Q: What is the starting design, and how does it sit?

A: It is a 66-residue minibinder against a DUF411 domain-containing protein from Hyphomicrobiales. All structures and binding effects here are computed, not measured.

Target: MRRREFLFSVAAAGSIGLIGPARAANEKMIVYKDPNCGCCRAWAEAMKAAGFSVSTEEAVDLAALKGRYAIPAEMHGCHTAIVADYYVEGHVPLDAVTRLLAERPDIAGLAVPGMPEGSLGMGDHPRASYDVFAVNGDGSSTVYQTVRPKS

Starting binder: QRTLRDAYRASRRRLRRARPRLSRRKYEYVLRFMRFNYRRAISGRVTYSPEFFELMMRHYINYYLQ

Co-folded model of the target and the binder:
Amino acid sequence: MRRREFLFSVAAAGSIGLIGPARAANEKMIVYKDPNCGCCRAWAEAMKAAGFSVSTEEAVDLAALKGRYAIPAEMHGCHTAIVADYYVEGHVPLDAVTRLLAERPDIAGLAVPGMPEGSLGMGDHPRASYDVFAVNGDGSSTVYQTVRPKS
Amino acid sequence: QRTLRDAYRASRRRLRRARPRLSRRKYEYVLRFMRFNYRRAISGRVTYSPEFFELMMRHYINYYLQ
Repeated sequence: MRRREFLFSVAAAGSIGLIGPARAANEKMIVYKDPNCGCCRAWAEAMKAAGFSVSTEEAVDLAALKGRYAIPAEMHGCHTAIVADYYVEGHVPLDAVTRLLAERPDIAGLAVPGMPEGSLGMGDHPRASYDVFAVNGDGSSTVYQTVRPKS
Repeated sequence: QRTLRDAYRASRRRLRRARPRLSRRKYEYVLRFMRFNYRRAISGRVTYSPEFFELMMRHYINYYLQ
């Protein structure tokens, strides 16, 4: 174990209290968004709360940026995040981002097209239905994960 | 009562009004985006109310006008 996981055991012989979720380092994430986008801000805050080292970039031509990453027009969301050489386009749920970084597949990125009701940063919607796409380097895509109503 | 088709048509009109301020590439991207999301909405693959579909399209068009 790393030294941090046992810091409190020195004081009391136990290795508890200071050991949060095990991690080697915070993952850096850059979120490119419109300054006036509340749902984009809410998404970025959810990433920050999950432990990402988030910076935001608001002085950017989003259309040019999405073109630079070859994000297909059909896959465009309100914001574009970059983490570990992947793009994460739009309101991708936290568990999909976590899975992406755990698996590190040979893809260009993830996308949630548009801004579906109930997606991360869009408020609660019990009947939310949408897909998370894995987008390949050639622009083709597959469904990576689905979100469906729980009823 | 407003339908997804009404919301789509309203969004198409908004895009047409914005067209003089958009490059051809940006216009084509917004149109492809709108059609893709509309087809998914009417087929039940993604949940949108008509009002929320229009909100999304207004927001997205405004991104490309910057």

The binder's second helix lies against target A73 to H76, P113 and F133. Its following loop runs along target M115 to E117 and R127 to Y130, and its third helix covers target L62, A63, H76, G77, G114 and M115.

Q: What comes of F to I at position 33 with H to F at position 59?

A: The pair is predicted to improve binding and becomes the baseline. In helix 2, I33 keeps target H76 but loses G114. In helix 3, F59 reaches beyond target M115 to C37 and C78. A greasier ring may suit these sulfur-containing residues, though neither swap is isolated.

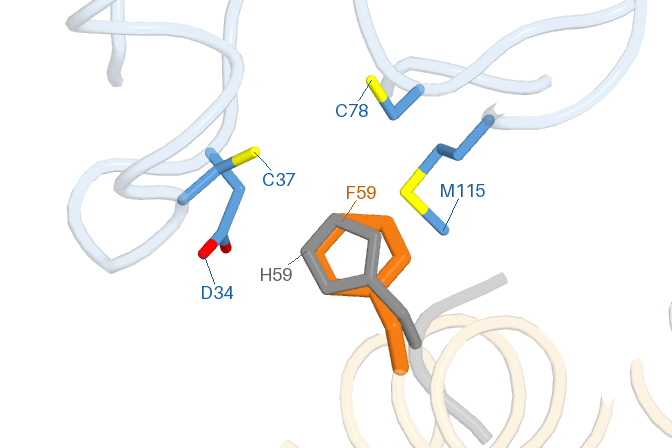
H to F at position 59 near target C37, C78 and M115, with the old side chain gray, the new orange and the target blue. Dashes in these pictures mark polar contacts in a single prediction; the text counts only contacts that most of the models share.

Q: And F to Y at position 36 with S to Y at position 49?

A: This is predicted to be very damaging. Y36, in helix 2, trades target A73 for P113, while loop residue Y49 keeps its backbone hydrogen bond to target E117 and adds packing there. These modest shifts leave the drop unexplained.

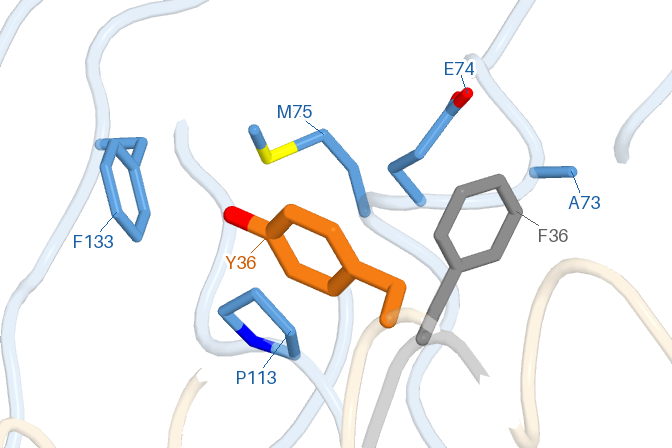
F to Y at position 36, beside target E74, M75, P113 and F133.

Q: How about R to G at position 45, F to Y at position 52 and Y to F at position 64?

A: Together they are predicted to impair binding. Loop position 45 only grazes the target either way. In helix 3, Y52 gains a hydrogen bond to the target M115 backbone but leaves M122, and F64 loses its bond to the target A63 backbone. Either loss could matter.

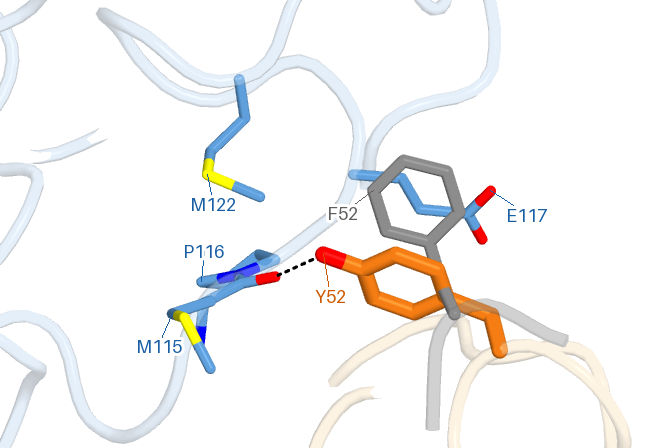
F to Y at position 52, near target M115, E117 and M122.

Q: What about R to V at position 40, Y to F at position 48 and S to H at position 49?

A: Binding is predicted to be severely impaired, and the binder finds no reliable placement. In the baseline, R40 and Y48 hydrogen-bond to the backbone of target E74 and M115, respectively. Valine and phenylalanine side chains cannot, which may contribute.

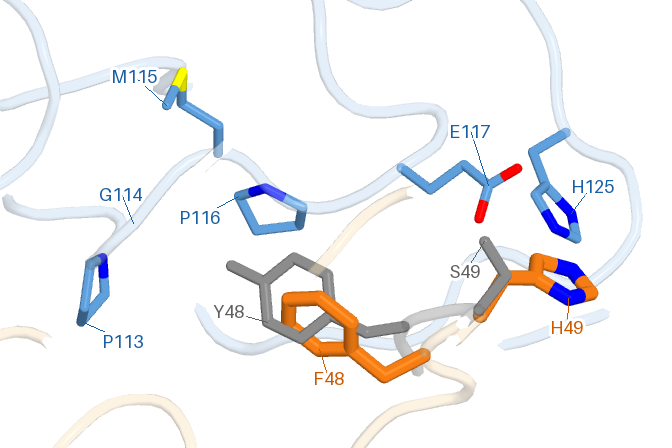
Y to F at position 48 and S to H at position 49, overlaid on the earlier pose near target M115 to E117.

Q: What does Y to N at position 29 do?

A: It is predicted to be advantageous and is carried forward. The tyrosine touched target A63 and hydrogen-bonded to H76; asparagine rests on target A73 instead. Binder R32 and I33 also settle onto A73, and R32 regains a salt bridge with target E74. The smaller side chain may let helix 2 seat better.

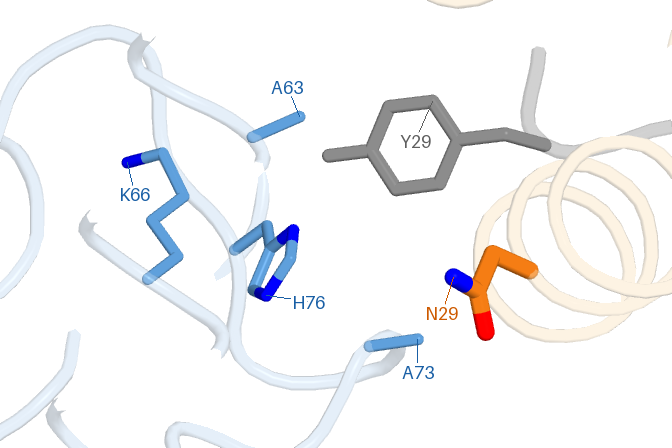
Y to N at position 29, near target A63, A73 and H76.

Q: And F to N at position 36, T to H at position 47 and M to S at position 56?

A: The design is predicted to be strongly damaging to binding. N36 gives up the ring's packing on target E74, M75, P113 and F133. H47 loses threonine's side-chain bonds to the target R127 and S129 backbone, and S56 loses target G114. Thinner nonpolar cover and lost hydrogen bonds may both contribute.

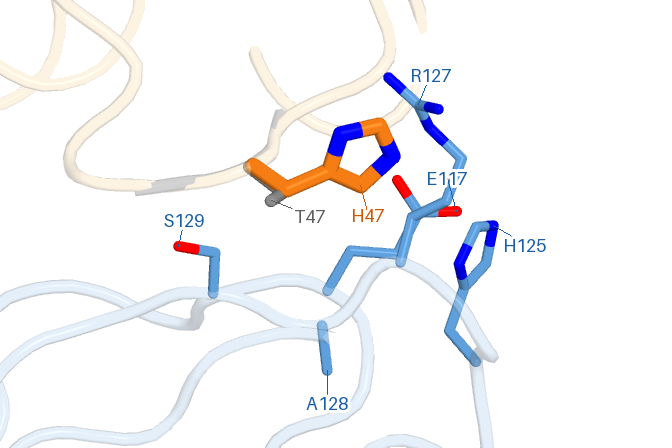
T to H at position 47, beside target E117, R127 and S129.

Q: What happens with R to V at position 45?

A: It is predicted to be tolerated, leaving the baseline in place. The backbone bond to target S129 persists and another forms with target Y130, suggesting this loop position works mainly through its backbone.

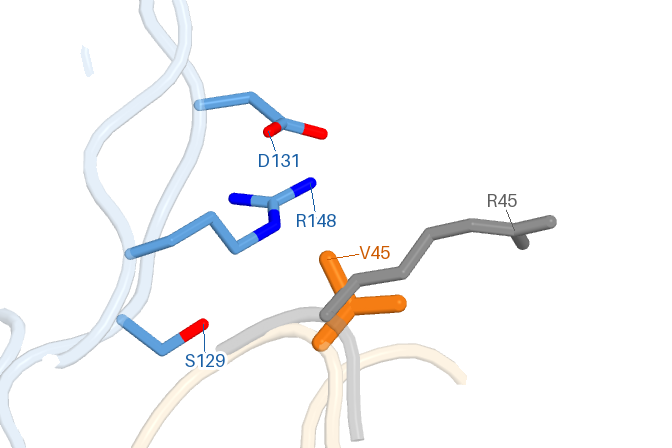
R to V at position 45, near target S129, D131 and R148.

Q: And Q to K at position 66?

A: No real change in binding is predicted, so the baseline stays. This terminal glutamine has no lasting contact, and lysine merely brushes target D34, probably too loosely for the opposite charges to help.

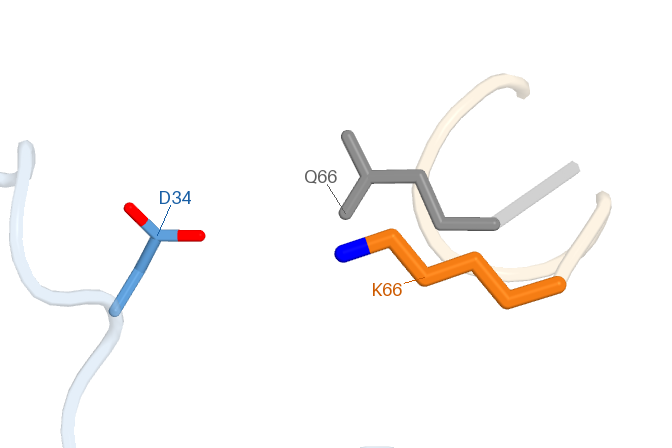
Q to K at position 66, near target D34.

Q: How do I to E at position 33, Y to L at position 48 and F to A at position 59 fare?

A: They are predicted to be highly damaging, with no dependable pose. In the baseline, I33 contacts target A73, Y48 contacts target M115 and P116, and F59 contacts target C78 and M115. Adding charge at a nonpolar contact while removing rings plausibly undermines the fit.

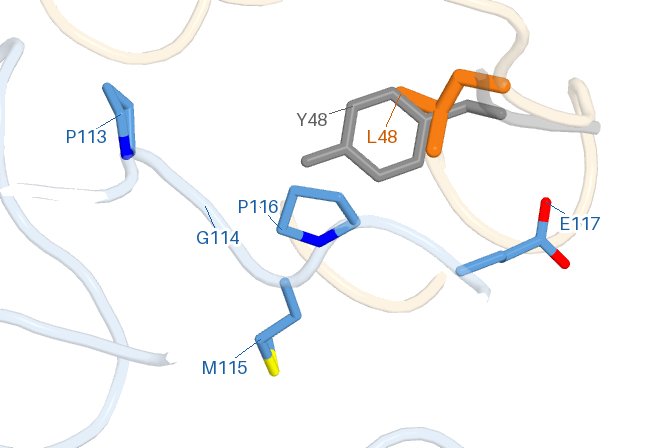
Y to L at position 48, overlaid on the earlier pose near target M115 and P116.

Q: What about Y to L at position 60?

A: This swap alone is predicted to impair binding sharply. The helix 3 tyrosine lay on target H76, G77 and G114, hydrogen-bonding to the backbone of H76 and G77. Leucine holds no stable contact. Glycines expose their backbone, which a flat ring may cover better than a branched chain.

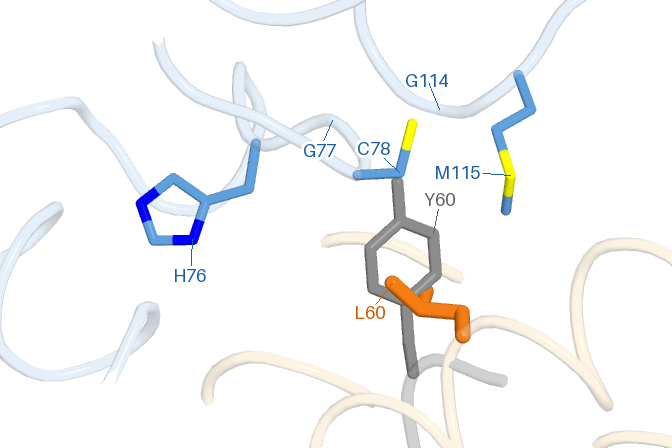
Y to L at position 60, near target H76, G77 and G114.

Q: And R to A at position 14, Y to F at position 60 and Y to M at position 63?

A: The combination is predicted to be advantageous and becomes the baseline. Position 14, in helix 1, is off the interface. F60 keeps the packing on target H76, G77 and G114, so the hydroxyl seems dispensable. M63 retains target L62 and K66 but loses A63 and the tyrosine's hydrogen bonds. The contacts do not reveal the source of the gain.

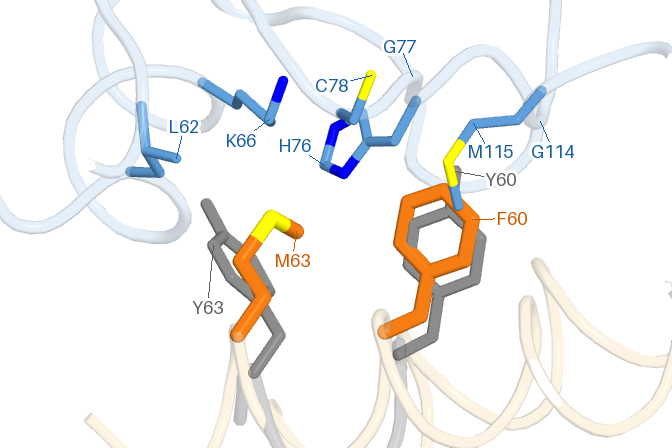
Y to F at position 60 and Y to M at position 63, near target L62, K66, H76, G77 and G114.

Q: What follows from F to L at position 60?

A: A large impairment of binding is predicted. Leucine leaves target H76, G77 and G114 for M115, and binder I33, F36 and F52 also lose contacts. With no hydroxyl involved, this points to the ring itself.

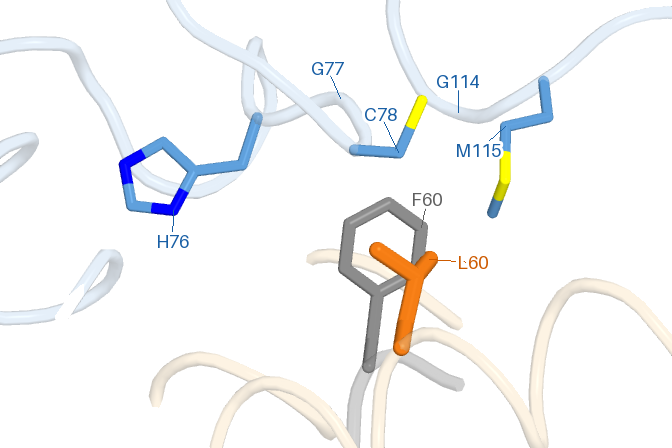
F to L at position 60, near target H76, G77, G114 and M115.

Q: How about Y to L at position 48 with Q to V at position 66?

A: These are predicted to be tolerated, and the baseline stands. L48 loses the bond to target M115 and only skims M115 to E117, while V66 stays clear of the target. New backbone bonds from binder R45 and T47 to target Y130 and E117 may compensate. L48 alone thus seems unlikely to explain the earlier lost pose.

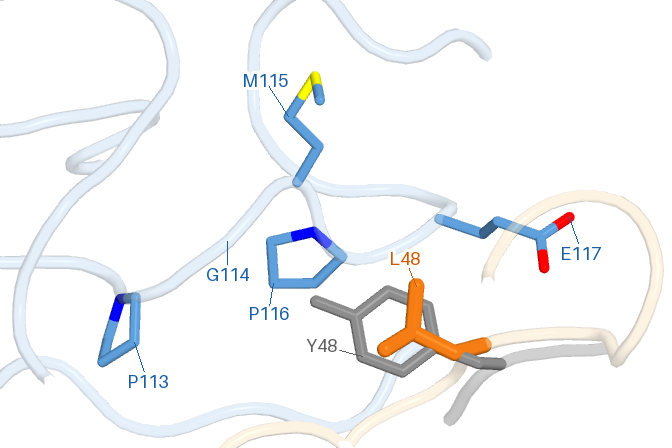
Y to L at position 48, beside target M115, P116 and E117.

Q: And N to I at position 37, F to M at position 52 and M to F at position 63?

A: This set is predicted to be damaging. I37, in helix 2, gains target P113 and F63 adds target A63, but M52 loses target M115 and M122. That loss may outweigh the additions.

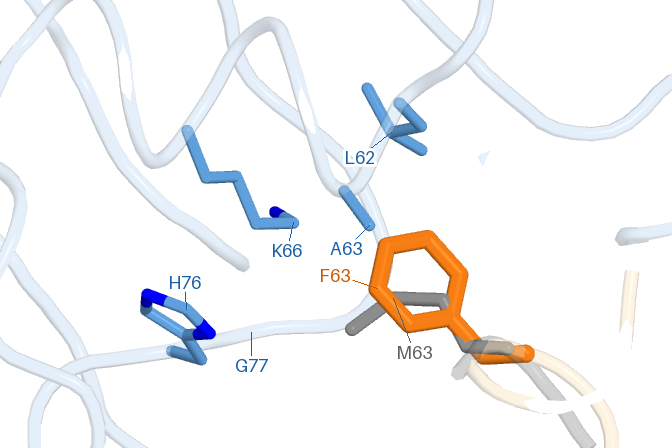
M to F at position 63, near target L62, A63 and K66.

Q: What about F to H at position 59, F to L at position 60 and Y to G at position 64?

A: They are predicted to impair binding heavily. H59 loses target C78, L60 again slips to target M115, and G64 gives up target A63 and the hydrogen bond to H76. Leucine at 60 could suffice to explain this.

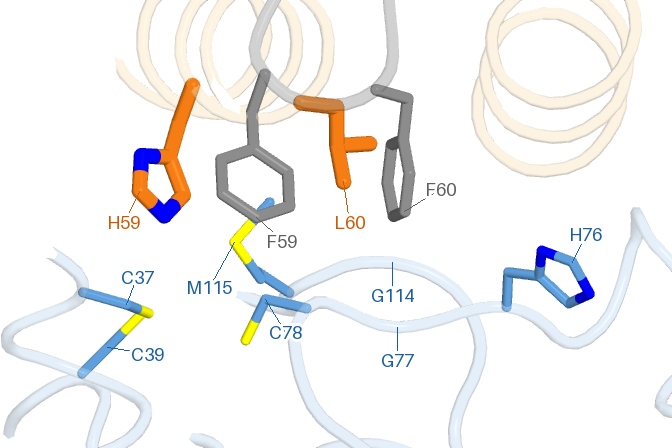
F to H at position 59 and F to L at position 60, near target H76 to C78, G114 and M115.

Q: And F to H at position 36 with R to K at position 45?

A: The pair is predicted to be tolerated and is not carried forward. H36 keeps target E74 and P113 while losing M75 and F133, and K45 adds a backbone bond to target Y130. A compact ring may be enough at 36.

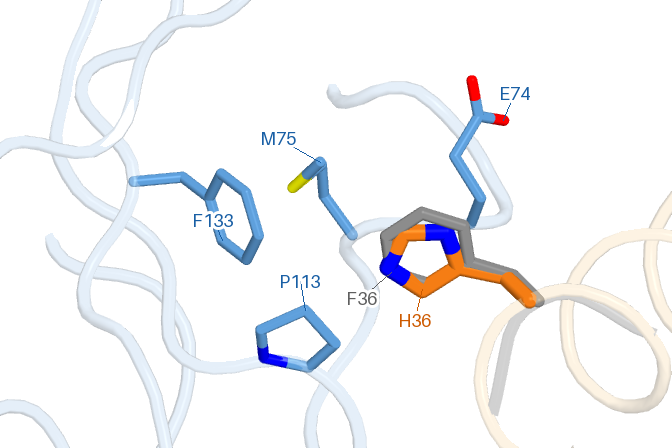
F to H at position 36, beside target E74, M75, P113 and F133.

Q: Which design is best overall?

A: The one carrying A14, N29, I33, F59, F60 and M63. Its interface is confidently modelled, and it is predicted to bind far better than the start.

Final binder: QRTLRDAYRASRRALRRARPRLSRRKYENVLRIMRFNYRRAISGRVTYSPEFFELMMRFFINMYLQ

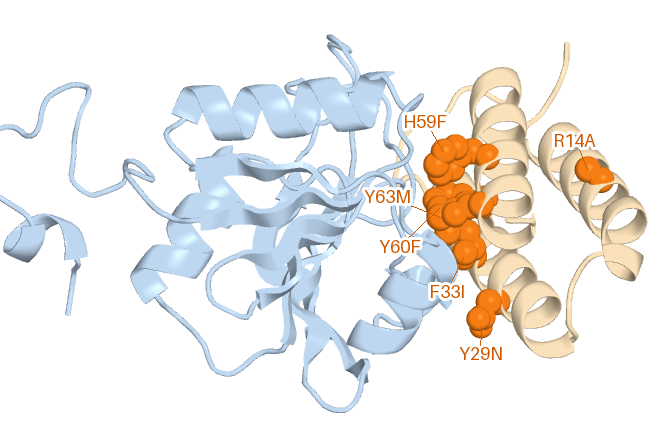
The final complex, with the target pale blue, the binder pale orange and changed side chains as orange spheres.

Q: What does this target want from a binder?

A: Most clearly, the predictions favor an aromatic ring at binder position 60, over target H76, G77 and G114, and disfavor leucine there. They also favor asparagine over tyrosine at 29, leaving R32 paired with target E74.

Less certainly, since these swaps came in groups, they favor nonpolar I33, F52, M56 and F59 around target A73, H76, C78 and M115, phenylalanine or histidine at 36, and hydrogen bonding from T47 and Y64. R40, paired with target D131, is retained. Positions 45 and 66 appear permissive, and 48 can take leucine. Charge at 33, small residues at 36, 56 or 59, and bulky rings at 49 appear only in designs predicted to bind much worse.